# Side chains at the interface between a minibinder and a GAF domain

The surface this binder covers is mostly helical, a patch of nonpolar side chains interspersed with polar and charged ones. It belongs to the GAF domain of sll0041, a putative methyl-accepting chemotaxis protein from Synechocystis sp. The 80-residue minibinder lies against it using its first and third helices.

Target sequence: NSEQVFDIAAQEIRLALKADRVIVYRFDATWAGTVIVESVAEGYPKALGATIADPCFADSYVEKYRSGRIQATRDIYNAGLTPCHIGQLKPFEVKANLVAPINYKGNLLGLLIAHQCSGPRDWHQNEIDLFGQLTVQVGLAL

Starting binder: MKSRDEEVAKLFEEHRENFLRLLLFFLRLFRPEESLEDVRREFLRELAKVEDPAFRREVEENFERLLKELREFRRARARQ

This is the structural model for those sequences.
Amino acid sequence: NSEQVFDIAAQEIRLALKADRVIVYRFDATWAGTVIVESVAEGYPKALGATIADPCFADSYVEKYRSGRIQATRDIYNAGLTPCHIGQLKPFEVKANLVAPINYKGNLLGLLIAHQCSGPRDWHQNEIDLFGQLTVQVGLAL
Amino acid sequence: MKSRDEEVAKLFEEHRENFLRLLLFFLRLFRPEESLEDVRREFLRELAKVEDPAFRREVEENFERLLKELREFRRARARQ
């Protein structure tokens, strides 16, 4: 079924990227999100099922992702992120992240996200390009 | 007049069960021991069983784009 396919996909993506967590984060009508799919390396906190109401994410950040922008951050503590954003990431031990929008029918449904929790990480362009293409598959499957 | 995105989305909704089944081939592409060409060949064989030619074209194009990015990802990873 689709749930099992997404679980396997998240795991394969995480292993291929050698990342510590891969999640699908789905928005509701208020732009609050819920982690609906997760693959996470042993020893790091689980985010599956978390509902994150994040006013820091509303408005200008939503428009950035709606346009298709992929955000690659090598070190969340040195990227100019607001305390609100850092507060959302810190409980999950995030050090670096790669965030790609999942757009479908011109609507932003959610985000595909990879985390590095073991330390800062440079995201190479080939990884970013692959990650972006993967959001197309996820959007069609949701 | 419908946008192309709406037309494509409708095709995938109409063939959702088939697409989910075919998506399993995309997952095999991530495994470094898998031959990308063997996976592609098997994918195309299974895709040919779906009778809707518009759906077959869209899924094939989607798969080939992912395959291209994955080939480049594997090539870059091998050099690291």
């Amino acid at each position: 079924n689709s749930e099992q396919v997404f679980d396997i996909a998240a795991q394969e993506i995480r292993l291929a990227l050698k990342a510590d967590r891969v999640i699908v984060y789905r928005f509701d009508a208020t732009w609050a999100g819920t982690v609906i799919v997760e693959s996470v390396a042993e020893g790091y906190p689980k985010a599956l099922g978390a509902t994150i109401a994040d006013p820091c994410f509303a408005d200008s950040y939503v428009e950035k992702y709606r346009s298709g922008r992929i955000q690659a951050t090598r070190d969340i503590y040195n990227a100019g992120l607001t305390p609100c954003h850092i507060g959302q990431l810190k409980p999950f031990e995030v050090k670096a992240n790669l965030v790609a929008p999942i757009n479908y029918k011109g609507n932003l449904l959610g985000l595909l996200i990879a985390h590095q929790c073991s330390g800062p990480r440079d995201w190479h362009q080939n990884e970013i390009d692959l990650f972006g293409q993967l959001t197309v598959q996820v959007g069609l499957a949701l | 007049m419908k946008s192309r995105d709406e037309e494509v989305a409708k095709l995938f909704e109409e063939h959702r069960e088939n697409f989910l089944r075919l998506l399993l081939f995309f997952l095999r592409l991530f495994r470094p021991e898998e031959s990308l060409e063997d996976v592609r060949r098997e994918f195309l064989r299974e895709l040919a069983k779906v009778e809707d030619p518009a759906f077959r074209r869209e899924v094939e194009e989607n798969f080939e784009r992912l395959l291209k990015e994955l080939r480049e990802f594997r090539r870059a990873r091998a050099r690291q």

Every structure and binding outcome here comes from prediction rather than experiment. Replacements are always in the binder, and each mutant is compared with the parent sequence, meaning the best design up to that point.

1. In helix 1, F19 rests against target L140 and A141, while Q80, at the binder's end, grazes target H124. Are F19R and Q80H together deleterious to binding? Yes, severely so in the prediction. The mutant finds no reliable placement on the target. A charge introduced against a nonpolar patch is the likelier cause, though the two replacements are not separated.

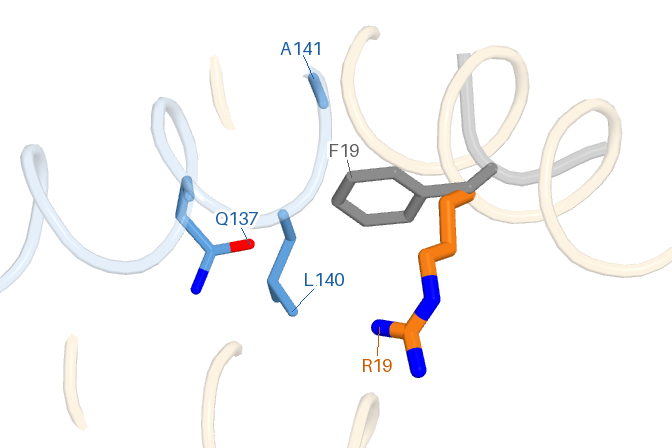
F19R is shown beside target Q137, L140 and A141, with the old side chain gray, the new one orange and target residues blue. These views use one predicted model apiece and draw its polar contacts as dashes; the text goes by what most predictions agree on, which may be fewer bonds.

2. L66, in helix 3, lies against target Q133 and L134. Is binding preserved, improved or reduced following L66A? It is predicted to be reduced. Alanine reaches only Q133, and although binder L24 now meets target V5, binder N62 loses its hydrogen bond to target Q137. A methyl group probably leaves this space underfilled.

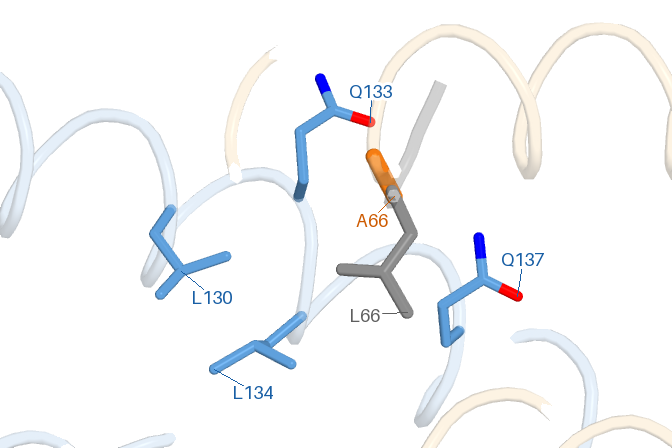
L66A is shown with target L130, Q133, L134 and Q137.

3. Is there any benefit from L66Y, which puts an aromatic ring where leucine meets target Q133 and L134? None; it is a large predicted liability. No dependable complex emerges, suggesting that the rigid, hydroxyl-tipped ring does not fit the space leucine occupies.

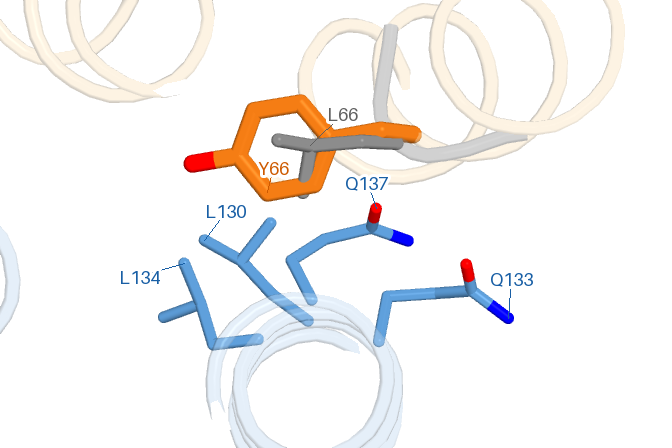
L66Y appears among target L130, Q133, L134 and Q137.

4. E60, in helix 3, has no consistent contact with the target. Does the charge reversal E60K harm binding? Yes, predicted binding suffers greatly, and the binder's position becomes uncertain. The contacts do not explain this result.

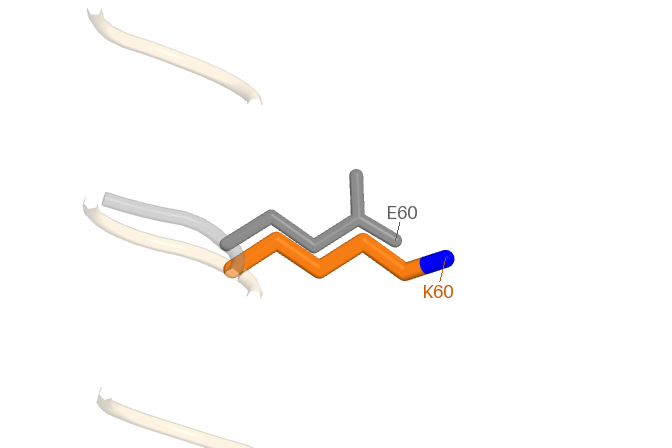
E60K is shown with no target residue near enough to draw.

5. Neither K10 in helix 1 nor E72 in helix 3 touches the target steadily. Does binding hold, rise or fall with K10D and E72K? It is predicted to rise, and this mutant becomes the parent sequence. D10 forms a salt bridge with target K105, and K72 another with target D129. Binder E6 also meets K105, while binder R16 and R77 each lose a hydrogen bond to the target backbone. Better charge matching plausibly helps, but neither replacement can claim the gain alone.

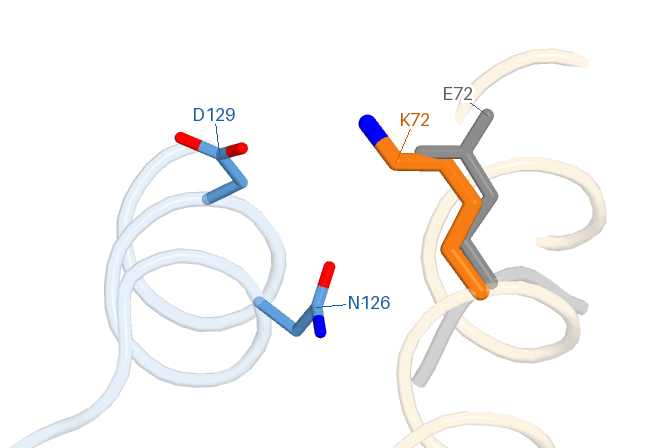
E72K is shown next to target N126 and D129.

6. Back in helix 1, F19 covers target L140 and A141, and L24 just brushes target V5. Is anything gained from F19L with L24I? Nothing; the modelled penalty is heavy. The binder has no settled position, although both replacements remain hydrophobic. Losing the ring may matter, as may isoleucine's branching close to the helix backbone.

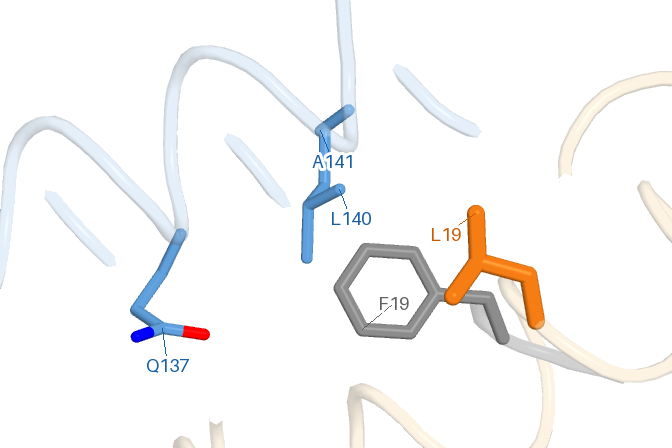
F19L is drawn with target Q137, L140 and A141.

7. Is L66V, which shortens the side chain facing target Q133 and L134, deleterious? Yes, strongly, by prediction. Valine touches target Q133 and Q137 but misses L134. Elsewhere, binder L24 gains target V5 and binder E6 leaves target K105. With alanine and tyrosine also faring worse, this position seems to need leucine's particular shape.

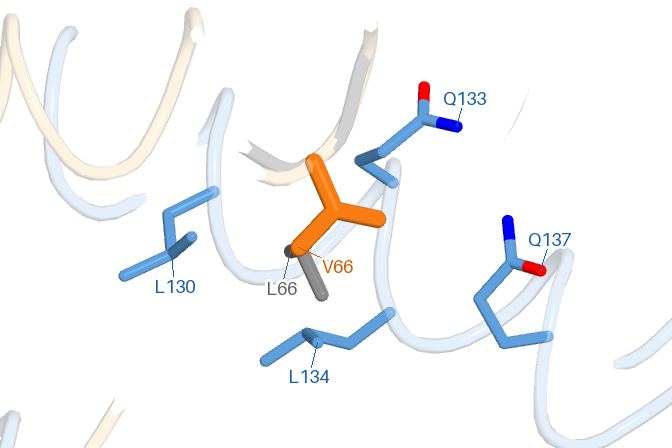
L66V is shown facing target L130, Q133, L134 and Q137.

8. F30 in helix 1 contacts target E12, A16, L130 and L134, and F73 in helix 3 contacts target A16, L17, E127 and L130. Is binding preserved, improved or reduced after F30Y and F73L? Greatly reduced, the prediction says, with no trustworthy docked arrangement. A hydroxyl may be hard to bury at position 30, or leucine may cover too little at 73.

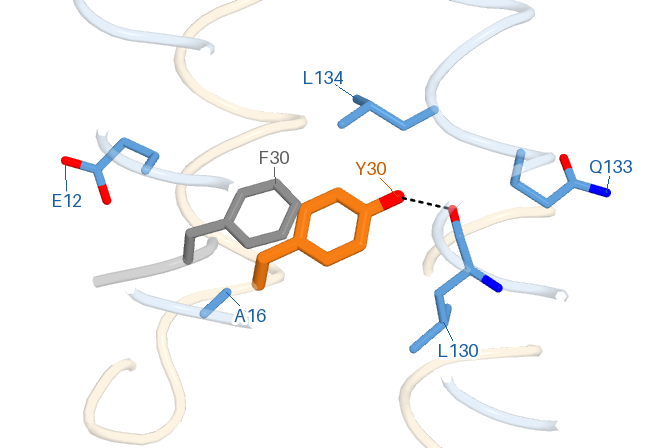
F30Y appears with target E12, A16, L130, Q133 and L134.

9. One turn beyond that same F73, binder R77 makes a salt bridge with target E127 and a hydrogen bond to the backbone of target L17, despite the target's positive K18 and R121 nearby. Any benefit from F73K with R77E? None; the pair is a major computed liability. No convincing complex forms. Any attraction to those positive residues is perhaps outweighed by losing the ring and the salt bridge.

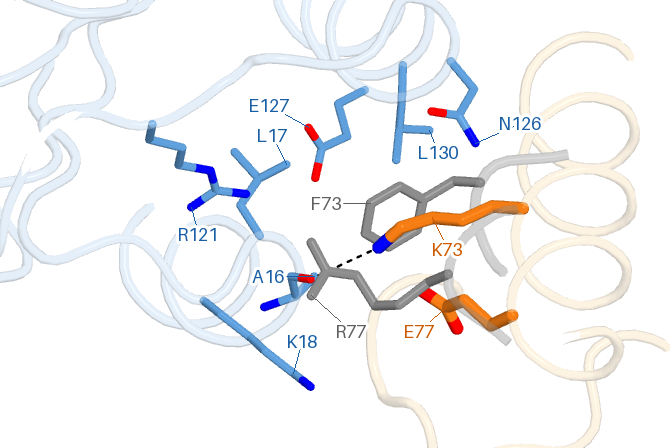
F73K and R77E are shown with target A16, L17, K18, R121, N126, E127 and L130.

10. L70, in helix 3, leans on target L130. Is L70T damaging to binding? Yes, the expected loss is large. Threonine scarcely reaches L130, and its hydroxyl probably sits poorly in these nonpolar surroundings.

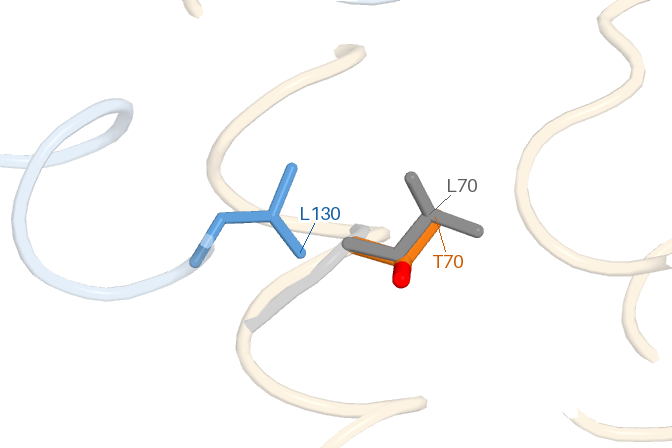
L70T is shown beside target L130.

11. Binder D10 pairs with target K105. Does D10L leave binding intact, strengthen it or weaken it? Predicted binding is about the same, so the parent sequence keeps D10. Leucine makes no steady contact, but binder R16 and R77 regain their hydrogen bonds to the target backbone, and binder L66 meets target Q137. The salt bridge appears dispensable, or else these gains offset its loss.

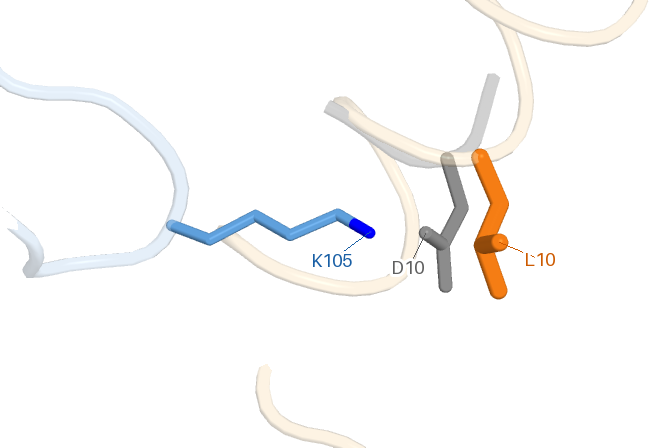
D10L is shown near target K105.

12. Is there a benefit from L70V, trimming the leucine that touches target L130? Yes, a predicted benefit, and V70 joins the parent sequence. Valine only grazes L130, while binder R77 regains its hydrogen bond to the backbone of target A16 and binder L66 slips off target L134. These contacts hardly explain the gain. Valine and threonine are similar in shape, however, so their contrast suggests that staying nonpolar matters more here than reaching L130.

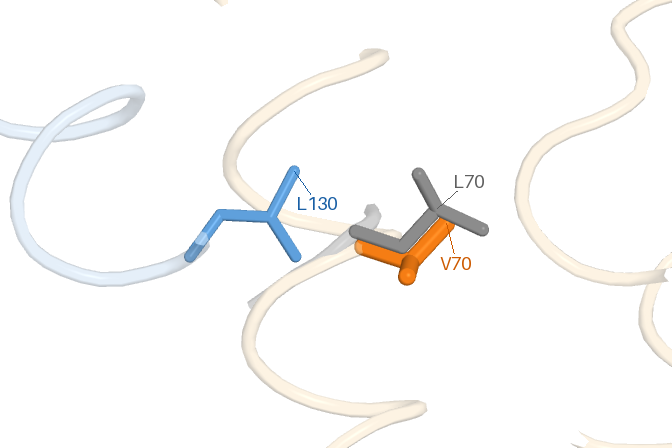
L70V is drawn beside target L130.

13. Binder F30 now sits among target E12, I13, A16, L130 and L134. Is F30L deleterious? No, it is predicted to be highly advantageous, and it is carried forward. Leucine keeps all those partners except A16. Binder E13 gains a salt bridge to target K105, and binder L20 and L24 reach target V5, while binder L23 and E69 release target Q137 and Q133, respectively. The smaller side chain may let helix 1 seat better along its length.

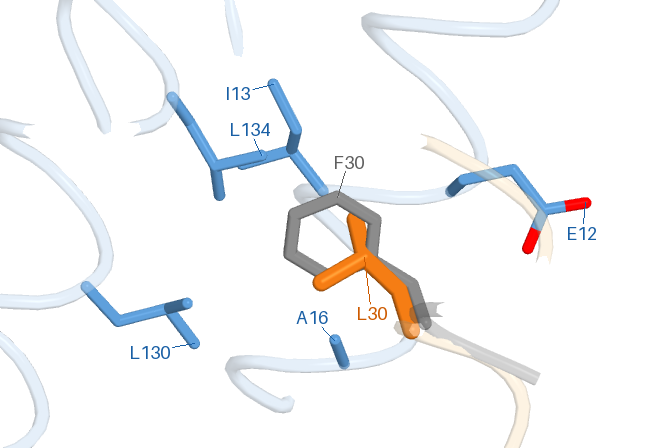
F30L is shown among target E12, I13, A16, L130 and L134.

14. L20, in helix 1, touches target S2, V5 and F6. Is binding preserved, improved or reduced following L20V? It is preserved in the prediction, and the parent sequence stands. Valine retains S2 and V5. Binder L23 regains target Q137, while some other contacts lapse, including binder E13's salt bridge. A shorter nonpolar side chain apparently suffices.

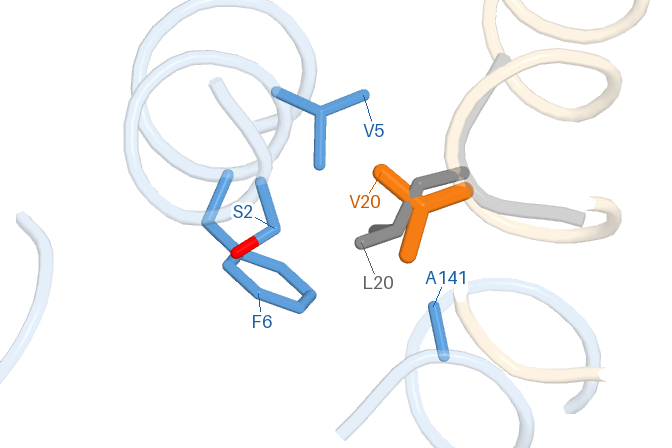
L20V appears with target S2, V5, F6 and A141.

15. Does F19I, removing the ring that lies on target L140 and A141, offer any advantage? No, it is a modelled liability. Isoleucine holds no steady target contact, and binder N62 loses its hydrogen bond to target Q137, though binder E69 recovers target Q133. This single replacement suggests that phenylalanine's reach and broad face matter, consistent with both earlier mutants at this position.

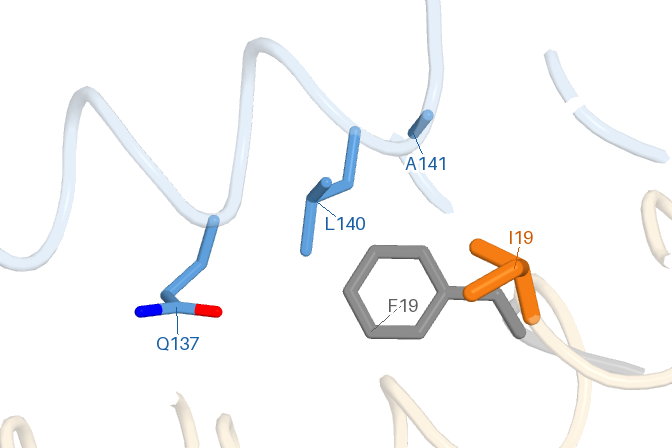
F19I is shown with target Q137, L140 and A141.

16. N62, in helix 3, rests on target Q137 and hydrogen-bonds to it. Is N62F harmful? Yes, binding is expected to weaken. The ring instead contacts target V136 and L140, and among other shifts, binder E13 loses its polar links to target Y104 and K105. The added nonpolar contact seemingly fails to repay the lost polar ones.

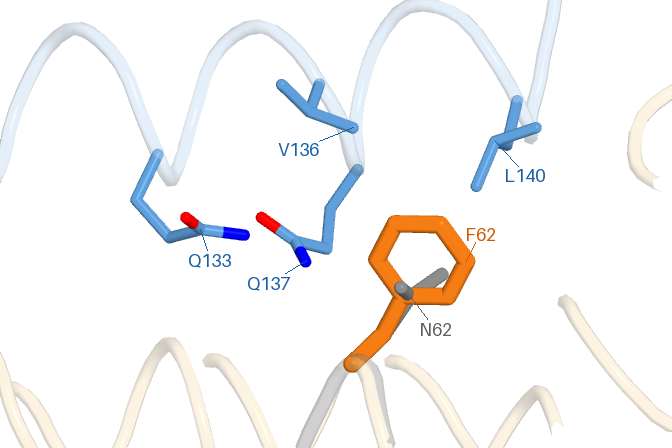
N62F is drawn with target Q133, V136, Q137 and L140.

17. Binder L20 covers target S2, V5 and F6, and its helix neighbor L23 shares V5. Does binding hold, improve or decline with L20K and L23D? Computed binding declines. K20 merely skims S2, and D23 trades V5 for a hydrogen bond to target Q137. Binder L24 also loses V5. Charges probably suit this largely nonpolar stretch poorly, although the blame cannot be divided.

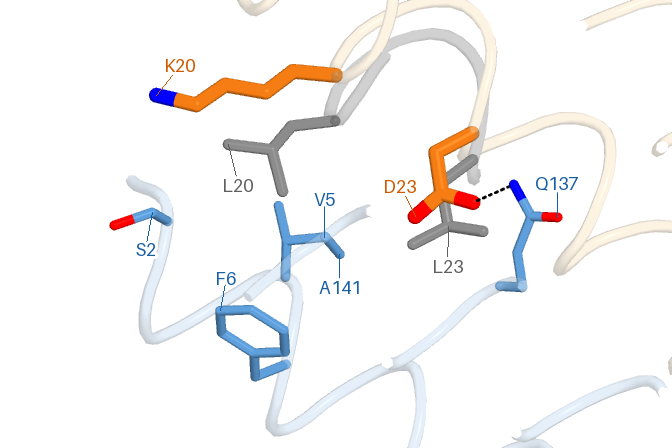
L20K and L23D are shown with target S2, V5, F6, Q137 and A141.

18. L27, in helix 1, contacts target I8, A9 and E12, while binder F73 now contacts target E127 and L130. Any benefit from L27K with F73Y? None; the pair lowers predicted binding. K27 keeps I8 and A9 but forms no salt bridge with E12. Y73 keeps its partners and adds target A16 and L17, with a hydrogen bond to the A16 backbone. Lysine's charge beside nonpolar residues may be the cost, but neither replacement is tested alone.

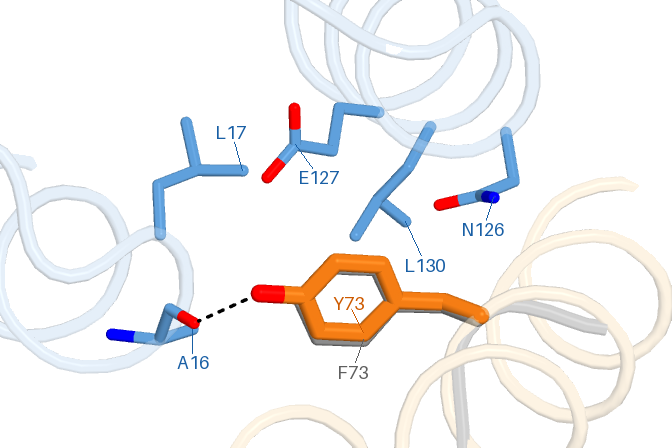
F73Y appears with target A16, L17, N126, E127 and L130.

19. R31, in the loop after helix 1, forms a salt bridge with target E12. Is R31P deleterious? Yes, binding is predicted to be weaker. Proline makes only glancing contact with E12, and several helix 1 contacts fade while helix 3 gains others. The missing charge is a likely reason, and proline may also constrain the loop.

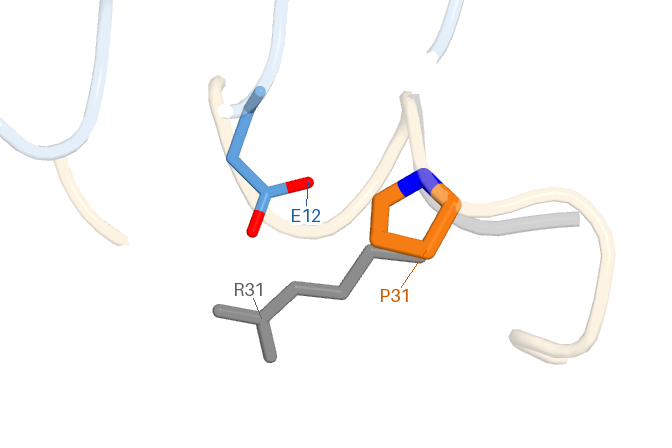
R31P is shown next to target E12.

The best design overall is mutant 13, which carries K10D, F30L, L70V and E72K. Its predicted binding is far better than the starting binder's, and its interface is modelled with confidence.

Final binder: MKSRDEEVADLFEEHRENFLRLLLFFLRLLRPEESLEDVRREFLRELAKVEDPAFRREVEENFERLLKEVRKFRRARARQ

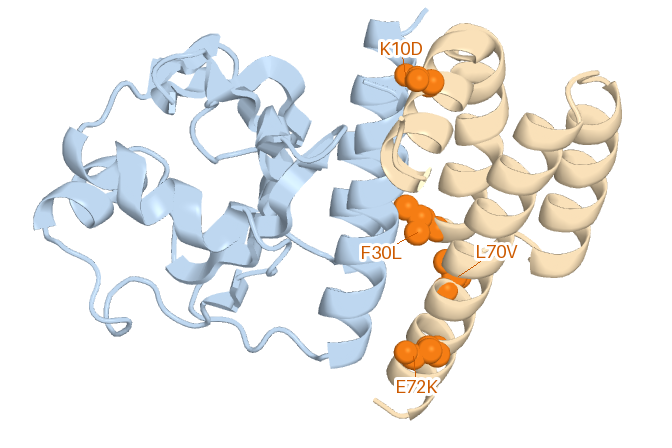
The whole final complex is shown with the target pale blue, the binder pale orange and the side chains that differ from the start as orange spheres.

What, then, does this target want from a binder? The predictions favor a nonpolar center with carefully sized side chains: phenylalanine at binder position 19 against target L140 and A141, leucine at 30 among target I13, L130 and L134, and leucine at 66 beside target Q133 and L134. Valine is preferred at binder position 70, either leucine or valine serves at 20, and the best design retains leucines at 23 and 27 and phenylalanine at 73.

Around that center, the favored design matches polar partners: binder N62 with target Q137, binder R31 with target E12, binder K72 with target D129, and binder R77 with target E127. Binder position 10 accepts aspartate or leucine. The predictions argue against adding charges to the nonpolar face of helix 1, placing a polar side chain at 70, resizing 66, or giving up the polar partnerships at 31 and 62. They also favor keeping binder E60 over lysine, even though it has no steady contact with the target.